The binder covers a target surface made of helices, an exposed loop and neighboring strands, where charged side chains lie among aromatic and aliphatic ones. The target is a putative transcriptional regulator from Bifidobacterium coryneforme, possibly a single domain of it, and the binder is a helical minibinder of 93 residues. All structures and effects on binding are computed rather than measured, and may be mistaken.

Target sequence: MKPELSEHRPEGLVKIANTLLEKQMNESVRGIFPELTGPQFVIVYYLYEHDGLEVTQKAVSDRFRLSHPTVRGIVKRLVKAGWLTAEPQVDDRRQMVLILTDRARADLTSHRTEVRHALQATGELALKGFSDQESRQLINYLERIIGNMES

Starting binder sequence: HNEEFSREEVLAAGEKVKATTERLMERLPRMNLRELGGVERYLKRSQRLFKRAKEQYFFSDDDALLEYIFARSRLLFRALRAARRAIAERRRQ

Predicted starting complex, target first:
Amino acid sequence: MKPELSEHRPEGLVKIANTLLEKQMNESVRGIFPELTGPQFVIVYYLYEHDGLEVTQKAVSDRFRLSHPTVRGIVKRLVKAGWLTAEPQVDDRRQMVLILTDRARADLTSHRTEVRHALQATGELALKGFSDQESRQLINYLERIIGNMES
Amino acid sequence: HNEEFSREEVLAAGEKVKATTERLMERLPRMNLRELGGVERYLKRSQRLFKRAKEQYFFSDDDALLEYIFARSRLLFRALRAARRAIAERRRQ
């Protein structure tokens, strides 16, 4: 049986690699925060990584390529569950700034080592057998693709 | 790899930023728009510094330093929102 041509193209390979990496990471994270769905954790952890910076619902929609209604629904559930609050942006009150609650920050900090290890282990598995030079070059190529797609 | 900040440099910058920000917040109600613009620029610059420090130390084993960086980032976040609120209020008057 012939392999599909899309499986040999860079865009197809990137899609497959992303799917497998996400699956690995989501399973690891579920063991740490079982009360969060995959998309919920991704947004919560993004807010944690950007704690102290202004992050709007629009920025989340853009970053994760999720529709505005999808992000609004996820945010609504996270607010109800006590993970974050939403406040109007000072300069555009139609935009909501997303802020982790103090309790959510404390929970994330207390598990930061476990999450760090899970993320590092996933990356190390993905790059197993790569030299440092090969890993650096791969990062450069991926950044160039991202840059081309954003211009 | 390149380290832009030593632990000591982050702590020194953090104490300076905390002290300066606290003084600015006490004076905020008495500032005009030109002064408030200066405060906003200072807070944004400080925020970029601690964003870089956070990126440098996020995956380190130094949890205490990372918590310190987060605390300074949160201080700056709250101060920047307050400055922007004051600017908006002055523009309505």
């Amino acid at each position: 049986m012939k392999p599909e041509l899309s499986e040999h193209r860079p865009e197809g390979l990137v899609k497959i690699a992303n799917t497998l990496l996400e699956k690995q990471m989501n399973e690891s994270v579920r063991g740490i925060f079982p009360e969060l769905t995959g998309p919920q954790f991704v947004i919560v952890y993004y807010l944690y990584e950007h704690d102290g910076l202004e992050v709007t619902q629009k920025a989340v929609s853009d970053r994760f390529r999720l529709s505005h209604p999808t992000v609004r629904g996820i945010v609504k559930r996270l607010v109800k569950a006590g993970w974050l609050t939403a406040e109007p942006q000072v300069d555009d009150r139609r935009q909501m700034v997303l802020i982790l609650t103090d309790r959510a920050r404390a929970d994330l900090t207390s598990h930061r080592t476990e999450v760090r290890h899970a993320l590092q282990a996933t990356g190390e598995l993905a790059l197993k057998g790569f030299s440092d030079q090969e890993s650096r070059q791969l990062i450069n190529y991926l950044e160039r693709i991202i840059g081309n797609m954003e211009s | 790899h390149n380290e832009e900040f030593s632990r000591e440099e982050v702590l020194a910058a953090g104490e300076k930023v905390k002290a300066t920000t606290e003084r600015l917040m006490e004076r905020l109600p008495r500032m005009n728009l030109r002064e408030l613009g200066g405060v906003e620029r200072y807070l944004k610059r400080s925020q970029r510094l601690f964003k870089r420090a956070k990126e440098q130390y996020f995956f380190s084993d130094d949890d205490a330093l990372l918590e310190y960086i987060f605390a300074r980032s949160r201080l700056l976040f709250r101060a920047l929102r307050a400055a922007r609120r004051a600017i908006a209020e002055r523009r309505r008057q």

Each candidate carries mutations in the binder and is compared with the parent sequence, the best design up to that point.

## Candidate 1: p.Phe77Thr

Binder Phe77, in helix 3, packs against target Gly52, Leu53, Glu54 and Ile99. With threonine in its place, predicted affinity decreases, and the parent sequence is kept. No reliable binding pose emerges. A short, partly polar side chain probably cannot cover the patch that the ring spans.

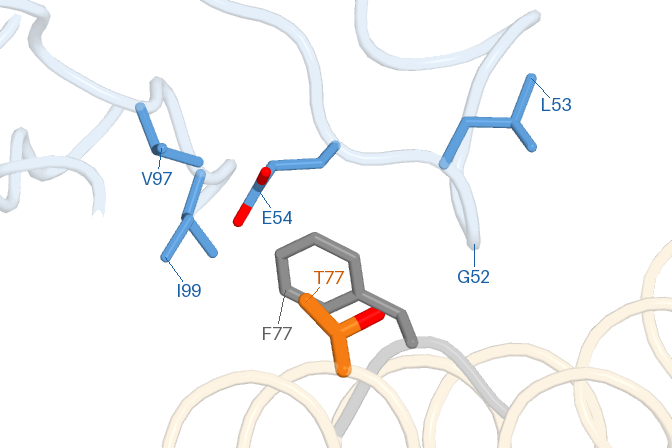
The p.Phe77Thr site with target Gly52, Leu53, Glu54, Val97 and Ile99, showing the old side chain in gray, the new one in orange and target residues in blue. Here and below, any dashes link polar atoms that lie close in one sampled model; only those that persist from model to model count as bonds in the text.

## Candidate 2: p.Ser73Tyr

Ser73, also in binder helix 3, only grazes target Asp51 and Gly52. Tyrosine here decreases predicted affinity sharply and is not adopted. The binder cannot be placed with confidence, possibly because the bulky ring crowds the target loop.

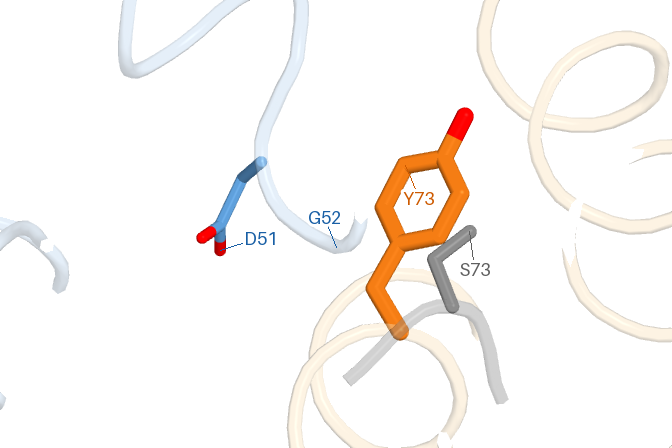
The p.Ser73Tyr site beside target Asp51 and Gly52.

## Candidate 3: p.Phe77His

Histidine replaces the binder phenylalanine that rests on target residues 52 to 54 and Ile99. Predicted affinity decreases, so Phe77 stays. The pose is again uncertain. Histidine is aromatic but smaller and more polar, which suggests that a ring alone is not enough.

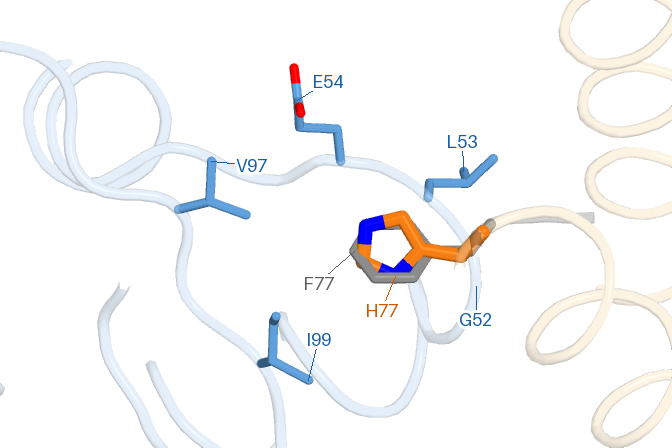
The p.Phe77His site with target Gly52, Leu53, Glu54, Val97 and Ile99.

## Candidate 4: p.Phe77Ser

The same binder ring, bridging the target loop and Ile99, is exchanged for serine. A large decrease in predicted affinity follows, and the parent sequence stands. No dependable pose is found. Serine is the smallest of the three replacements and fares worst, consistent with a need for broad nonpolar coverage.

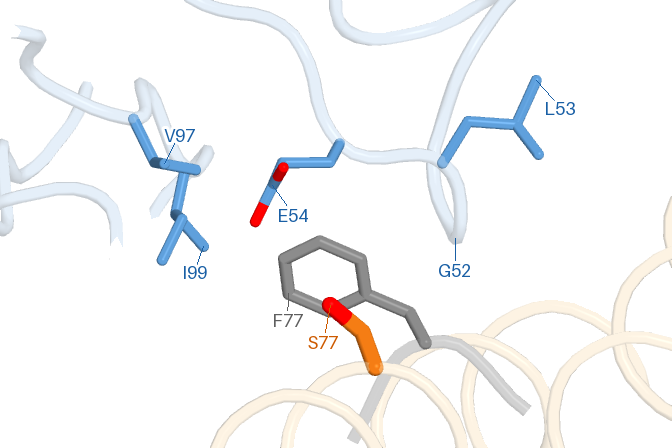
The p.Phe77Ser site with target Gly52, Leu53, Glu54, Val97 and Ile99.

## Candidate 5: p.Ser73Leu

Leucine replaces the binder serine that lightly touches target Asp51 and Gly52. Predicted affinity decreases steeply, and Ser73 is retained. The modelled complex is unreliable here too. Since aromatic and aliphatic replacements fare alike, lack of room is a likely cause.

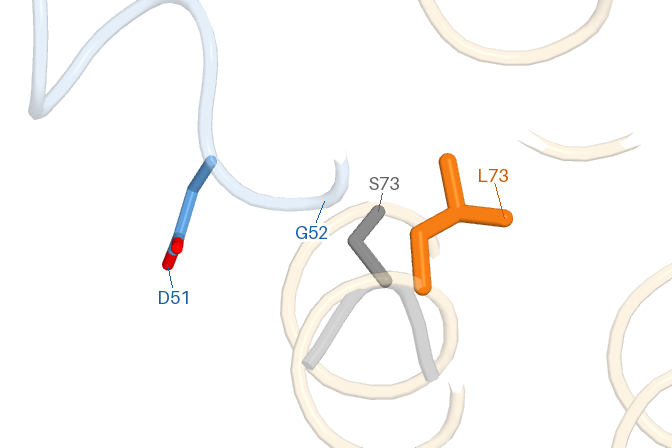
The p.Ser73Leu site beside target Asp51 and Gly52.

## Candidate 6: p.Phe58Arg

Phe58, in binder helix 2, packs against target Tyr45, Tyr48 and Glu49, and its backbone hydrogen-bonds to target Arg112. Arginine leaves predicted affinity about unchanged, and the parent sequence is kept. The binder adopts a different pose, in which Arg58 has no stable target contact. The tie therefore does not show that arginine can do the ring's job.

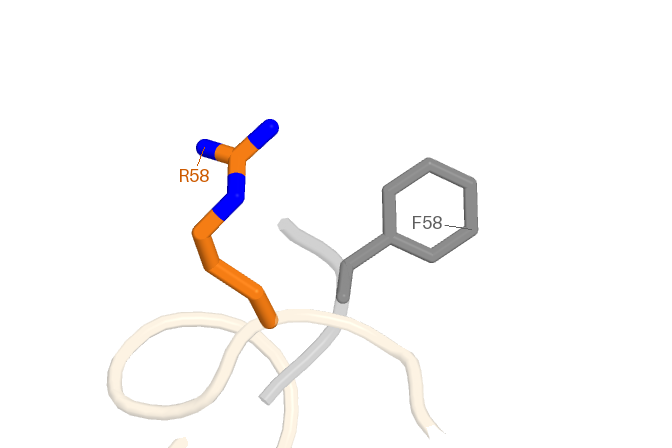
The p.Phe58Arg site, with the old binder laid onto the new pose and no target residue near enough to draw.

## Candidate 7: p.Phe59Gly

Phe59 lies in the binder loop between helices 2 and 3 and packs against target Arg116. On its replacement with glycine, predicted affinity increases, and this candidate becomes the parent sequence. Gly59 only brushes target Arg112 and Arg116, so the contacts do not explain the gain.

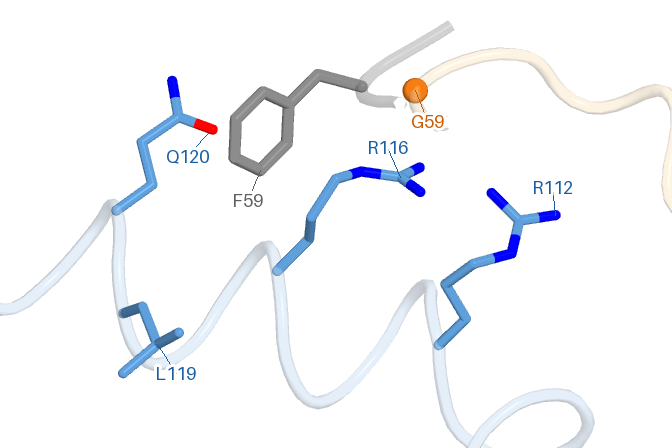
The p.Phe59Gly site with target Arg112, Arg116, Leu119 and Gln120.

## Candidate 8: p.Gly37Arg, p.Gly59Tyr, p.Phe70Leu and p.Ala88Leu

Binder Gly37 in helix 2 and Ala88 in helix 3 have no lasting target contact. Gly59 skims target Arg112 and Arg116, while Phe70, in helix 3, packs against target Tyr48 and Asp51. Together, the mutations increase predicted affinity greatly, and all four are carried forward.

The pose shifts. Tyr59 hydrogen-bonds to target Glu49 and packs against target Arg116 and Leu119. Leu88 reaches target Val90, Leu70 packs only against target Tyr48, and Arg37 makes no stable contact. The backbone of binder Ser60 also gains a hydrogen bond to target Arg116. Tyrosine's ring and hydroxyl plausibly suit this mixed patch, and leucine suits a valine, but no single mutation can be credited.

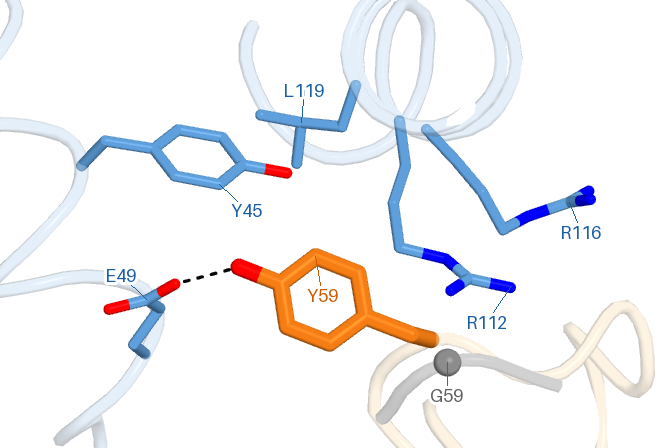
The p.Gly59Tyr site, with the old binder laid onto the new pose, near target Tyr45, Glu49, Arg112, Arg116 and Leu119.

## Candidate 9: p.Glu67Leu

Glu67, in binder helix 3, both packs against and hydrogen-bonds to target Thr109. Leucine decreases predicted affinity and is set aside. It preserves the packing, but its side chain cannot hydrogen-bond. Binder Ser60 also loses its backbone bond to target Arg116, and binder Arg74 its salt bridge to target Asp51. The cost may reflect these polar losses together.

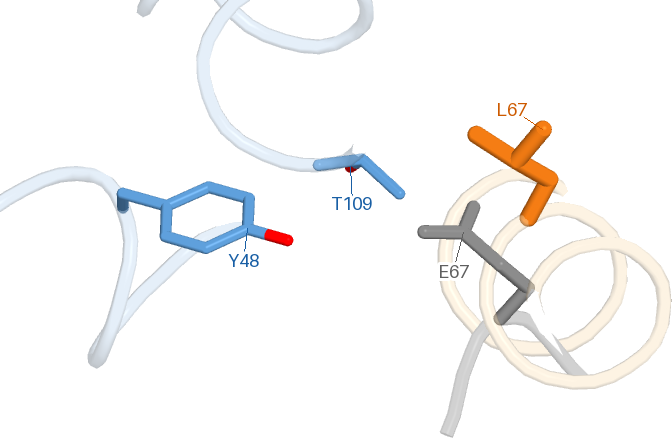
The p.Glu67Leu site with target Tyr48 and Thr109.

## Candidate 10: p.Phe58Leu, p.Tyr59Trp, p.Asp61Ser and p.Arg81Lys

Binder Phe58 and Tyr59 together cover target Tyr45, Tyr48, Glu49, Arg116 and Leu119, and the loop residue Asp61 lightly touches target Arg112 and Arg116. Arg81, in helix 3, forms salt bridges with target Glu54 and Glu87, hydrogen-bonds to the backbone of target Pro88 and packs against target Val90.

The combination brings a large decrease in predicted affinity and is dropped. No trustworthy pose results. Reshaping the aromatic pair could disturb packing, and lysine offers fewer hydrogen-bond donors than arginine, but these effects cannot be separated.

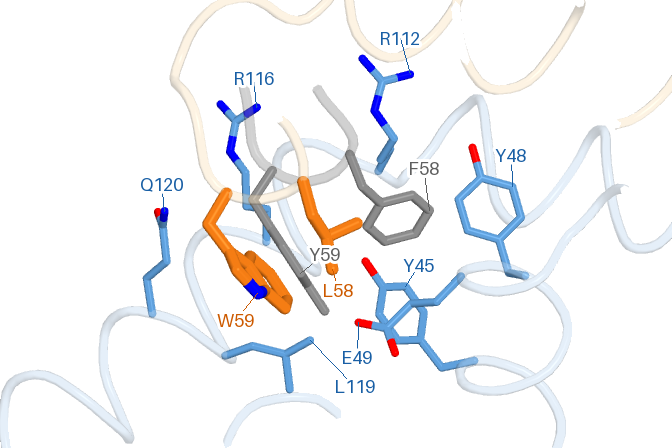
The p.Tyr59Trp and p.Phe58Leu sites with target Tyr45, Tyr48, Glu49, Arg112, Arg116, Leu119 and Gln120.

## Candidate 11: p.Asp61Glu

Binder Asp61, in marginal contact with target Arg112 and Arg116, is lengthened by one methylene group. Predicted affinity holds roughly steady, and aspartate stays. Glu61 touches the same arginines just as lightly, suggesting that the extra reach adds little when the charge is unchanged.

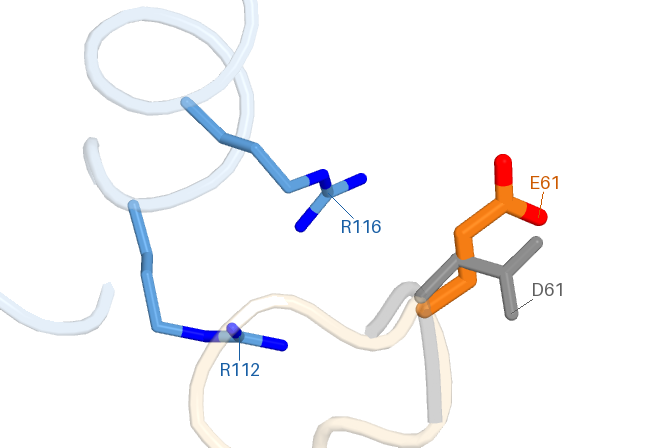
The p.Asp61Glu site with target Arg112 and Arg116.

## Candidate 12: p.Arg74Gln

Arg74, in binder helix 3, packs against target Asp51 and Arg105, forming a salt bridge with the first while lying near the like charge of the second. With glutamine, predicted affinity is essentially the same, and the parent sequence remains.

Gln74 hydrogen-bonds to both residues and packs against Arg105. Binder Leu70 gains packing against target Asp51, while the hydrogen bonds from binder Ser60 to target Arg116 and binder Glu67 to target Thr109 disappear. The neutral amide gives up a salt bridge but avoids repulsion, and the changes may roughly cancel.

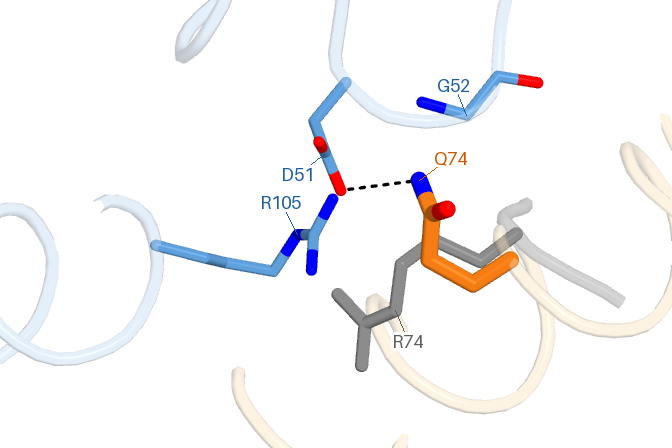
The p.Arg74Gln site with target Asp51, Gly52 and Arg105.

## Candidate 13: p.Phe58Arg, p.Ser60Asp, p.Glu67Phe and p.Leu70Asp

In the binder, Phe58 packs against target Tyr45, Tyr48 and Glu49, and the backbone of Ser60 bonds to target Arg112 and Arg116. Glu67 bonds to target Thr109, and Leu70 rests on target Tyr48. Predicted affinity decreases heavily, and none of the mutations is kept.

Arg58 trades the ring's packing for a salt bridge with target Glu49, and binder Tyr59 loses its bond to that glutamate. Asp60 keeps its backbone bond only to target Arg112, Phe67 finds no steady partner, and Asp70 sits near the like charge of target Asp51. Backbone-mediated bonds from binder Lys54 and Tyr59 also rearrange. Lost packing and charge repulsion are plausible causes, though neither is isolated.

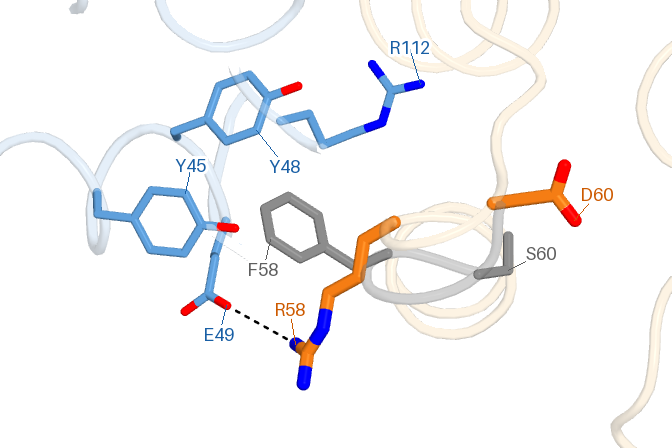
The p.Phe58Arg and p.Ser60Asp sites with target Tyr45, Tyr48, Glu49 and Arg112.

## Candidate 14: p.Arg74Tyr

Tyrosine replaces the binder arginine that lies against target Asp51 and Arg105. The result is a decrease in predicted affinity, so Arg74 stays. Tyr74 makes only glancing contact with target Ile99 and Arg105. Binder Gln47 loses its packing on target Leu53, and binder Phe58 and Tyr59 lose contacts with target Glu49. New interactions, including a salt bridge from binder Arg78 to target Glu87, apparently do not compensate. Unlike arginine or glutamine, the rigid ring seems unable to engage Asp51.

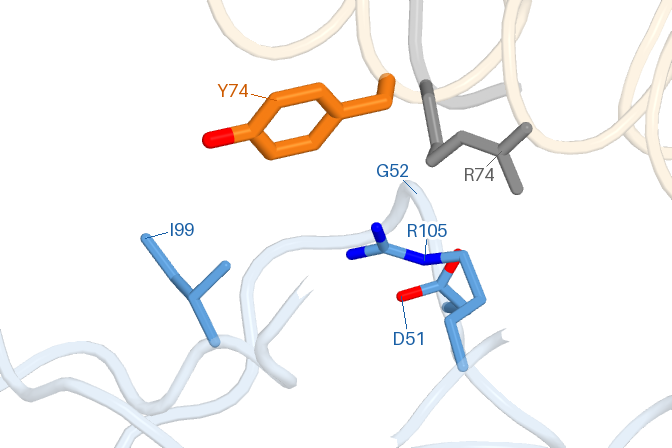
The p.Arg74Tyr site with target Asp51, Gly52, Ile99 and Arg105.

## Candidate 15: p.Lys54Ala

Lys54, in binder helix 2, hydrogen-bonds to the backbone of target Glu49 and Asp51 and packs against Glu49. Alanine increases predicted affinity, giving a new parent sequence. Ala54 has no persistent target contact, but binder Ser73 now packs against target Gly52. Removing the long lysine may let the target loop settle closer to helix 3, although the contacts explain the gain only in part.

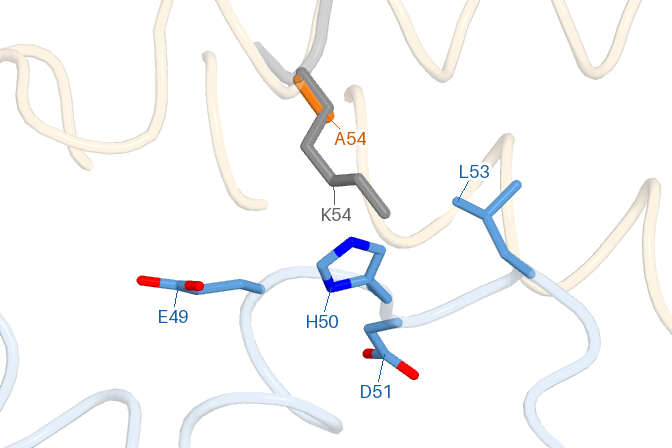
The p.Lys54Ala site with target Glu49, His50, Asp51 and Leu53.

## What the predictions favor

Candidate 15 is the best design overall, with a confidently modelled interface and much higher predicted affinity than the start. Its net mutations are p.Gly37Arg, p.Lys54Ala, p.Phe59Tyr, p.Phe70Leu and p.Ala88Leu.

Final binder sequence: HNEEFSREEVLAAGEKVKATTERLMERLPRMNLRELRGVERYLKRSQRLFKRAAEQYFYSDDDALLEYILARSRLLFRALRAARRAILERRRQ

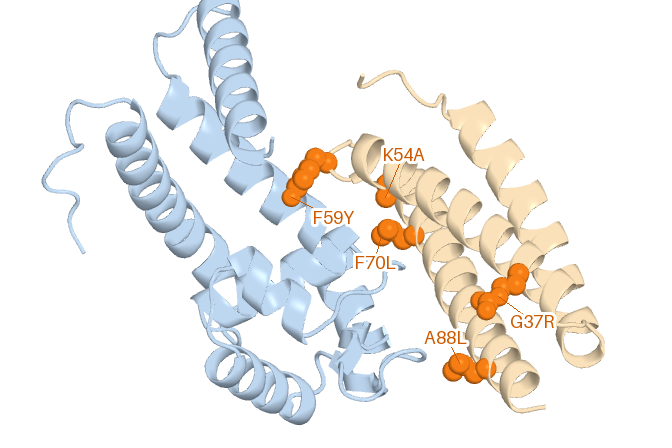
The whole final complex, with the target in pale blue, the binder in pale orange and side chains that differ from the start as orange spheres.

Around the target loop, the predictions favor a large nonpolar ring at binder position 77, a small residue at 73 and alanine over lysine at 54. Binder position 74 suits a flexible polar side chain, arginine or glutamine, that can engage target Asp51. At 67, glutamate, which hydrogen-bonds to target Thr109, is preferred to leucine.

Other features of the favored design are less directly tested. Binder Phe58 and Tyr59 cover the patch from target Tyr45 to Leu119, and binder Asp61 and Asp63 pair with target Arg116 and Arg112, with glutamate tolerated at 61. Binder Arg81 bridges target Glu54 and Glu87, while binder Leu88 packs against target Val90.

The predictions argue against bulk at binder position 73, smaller or more polar residues at 77, tyrosine at 74 and, more tentatively, a negative charge at 70 beside target Asp51.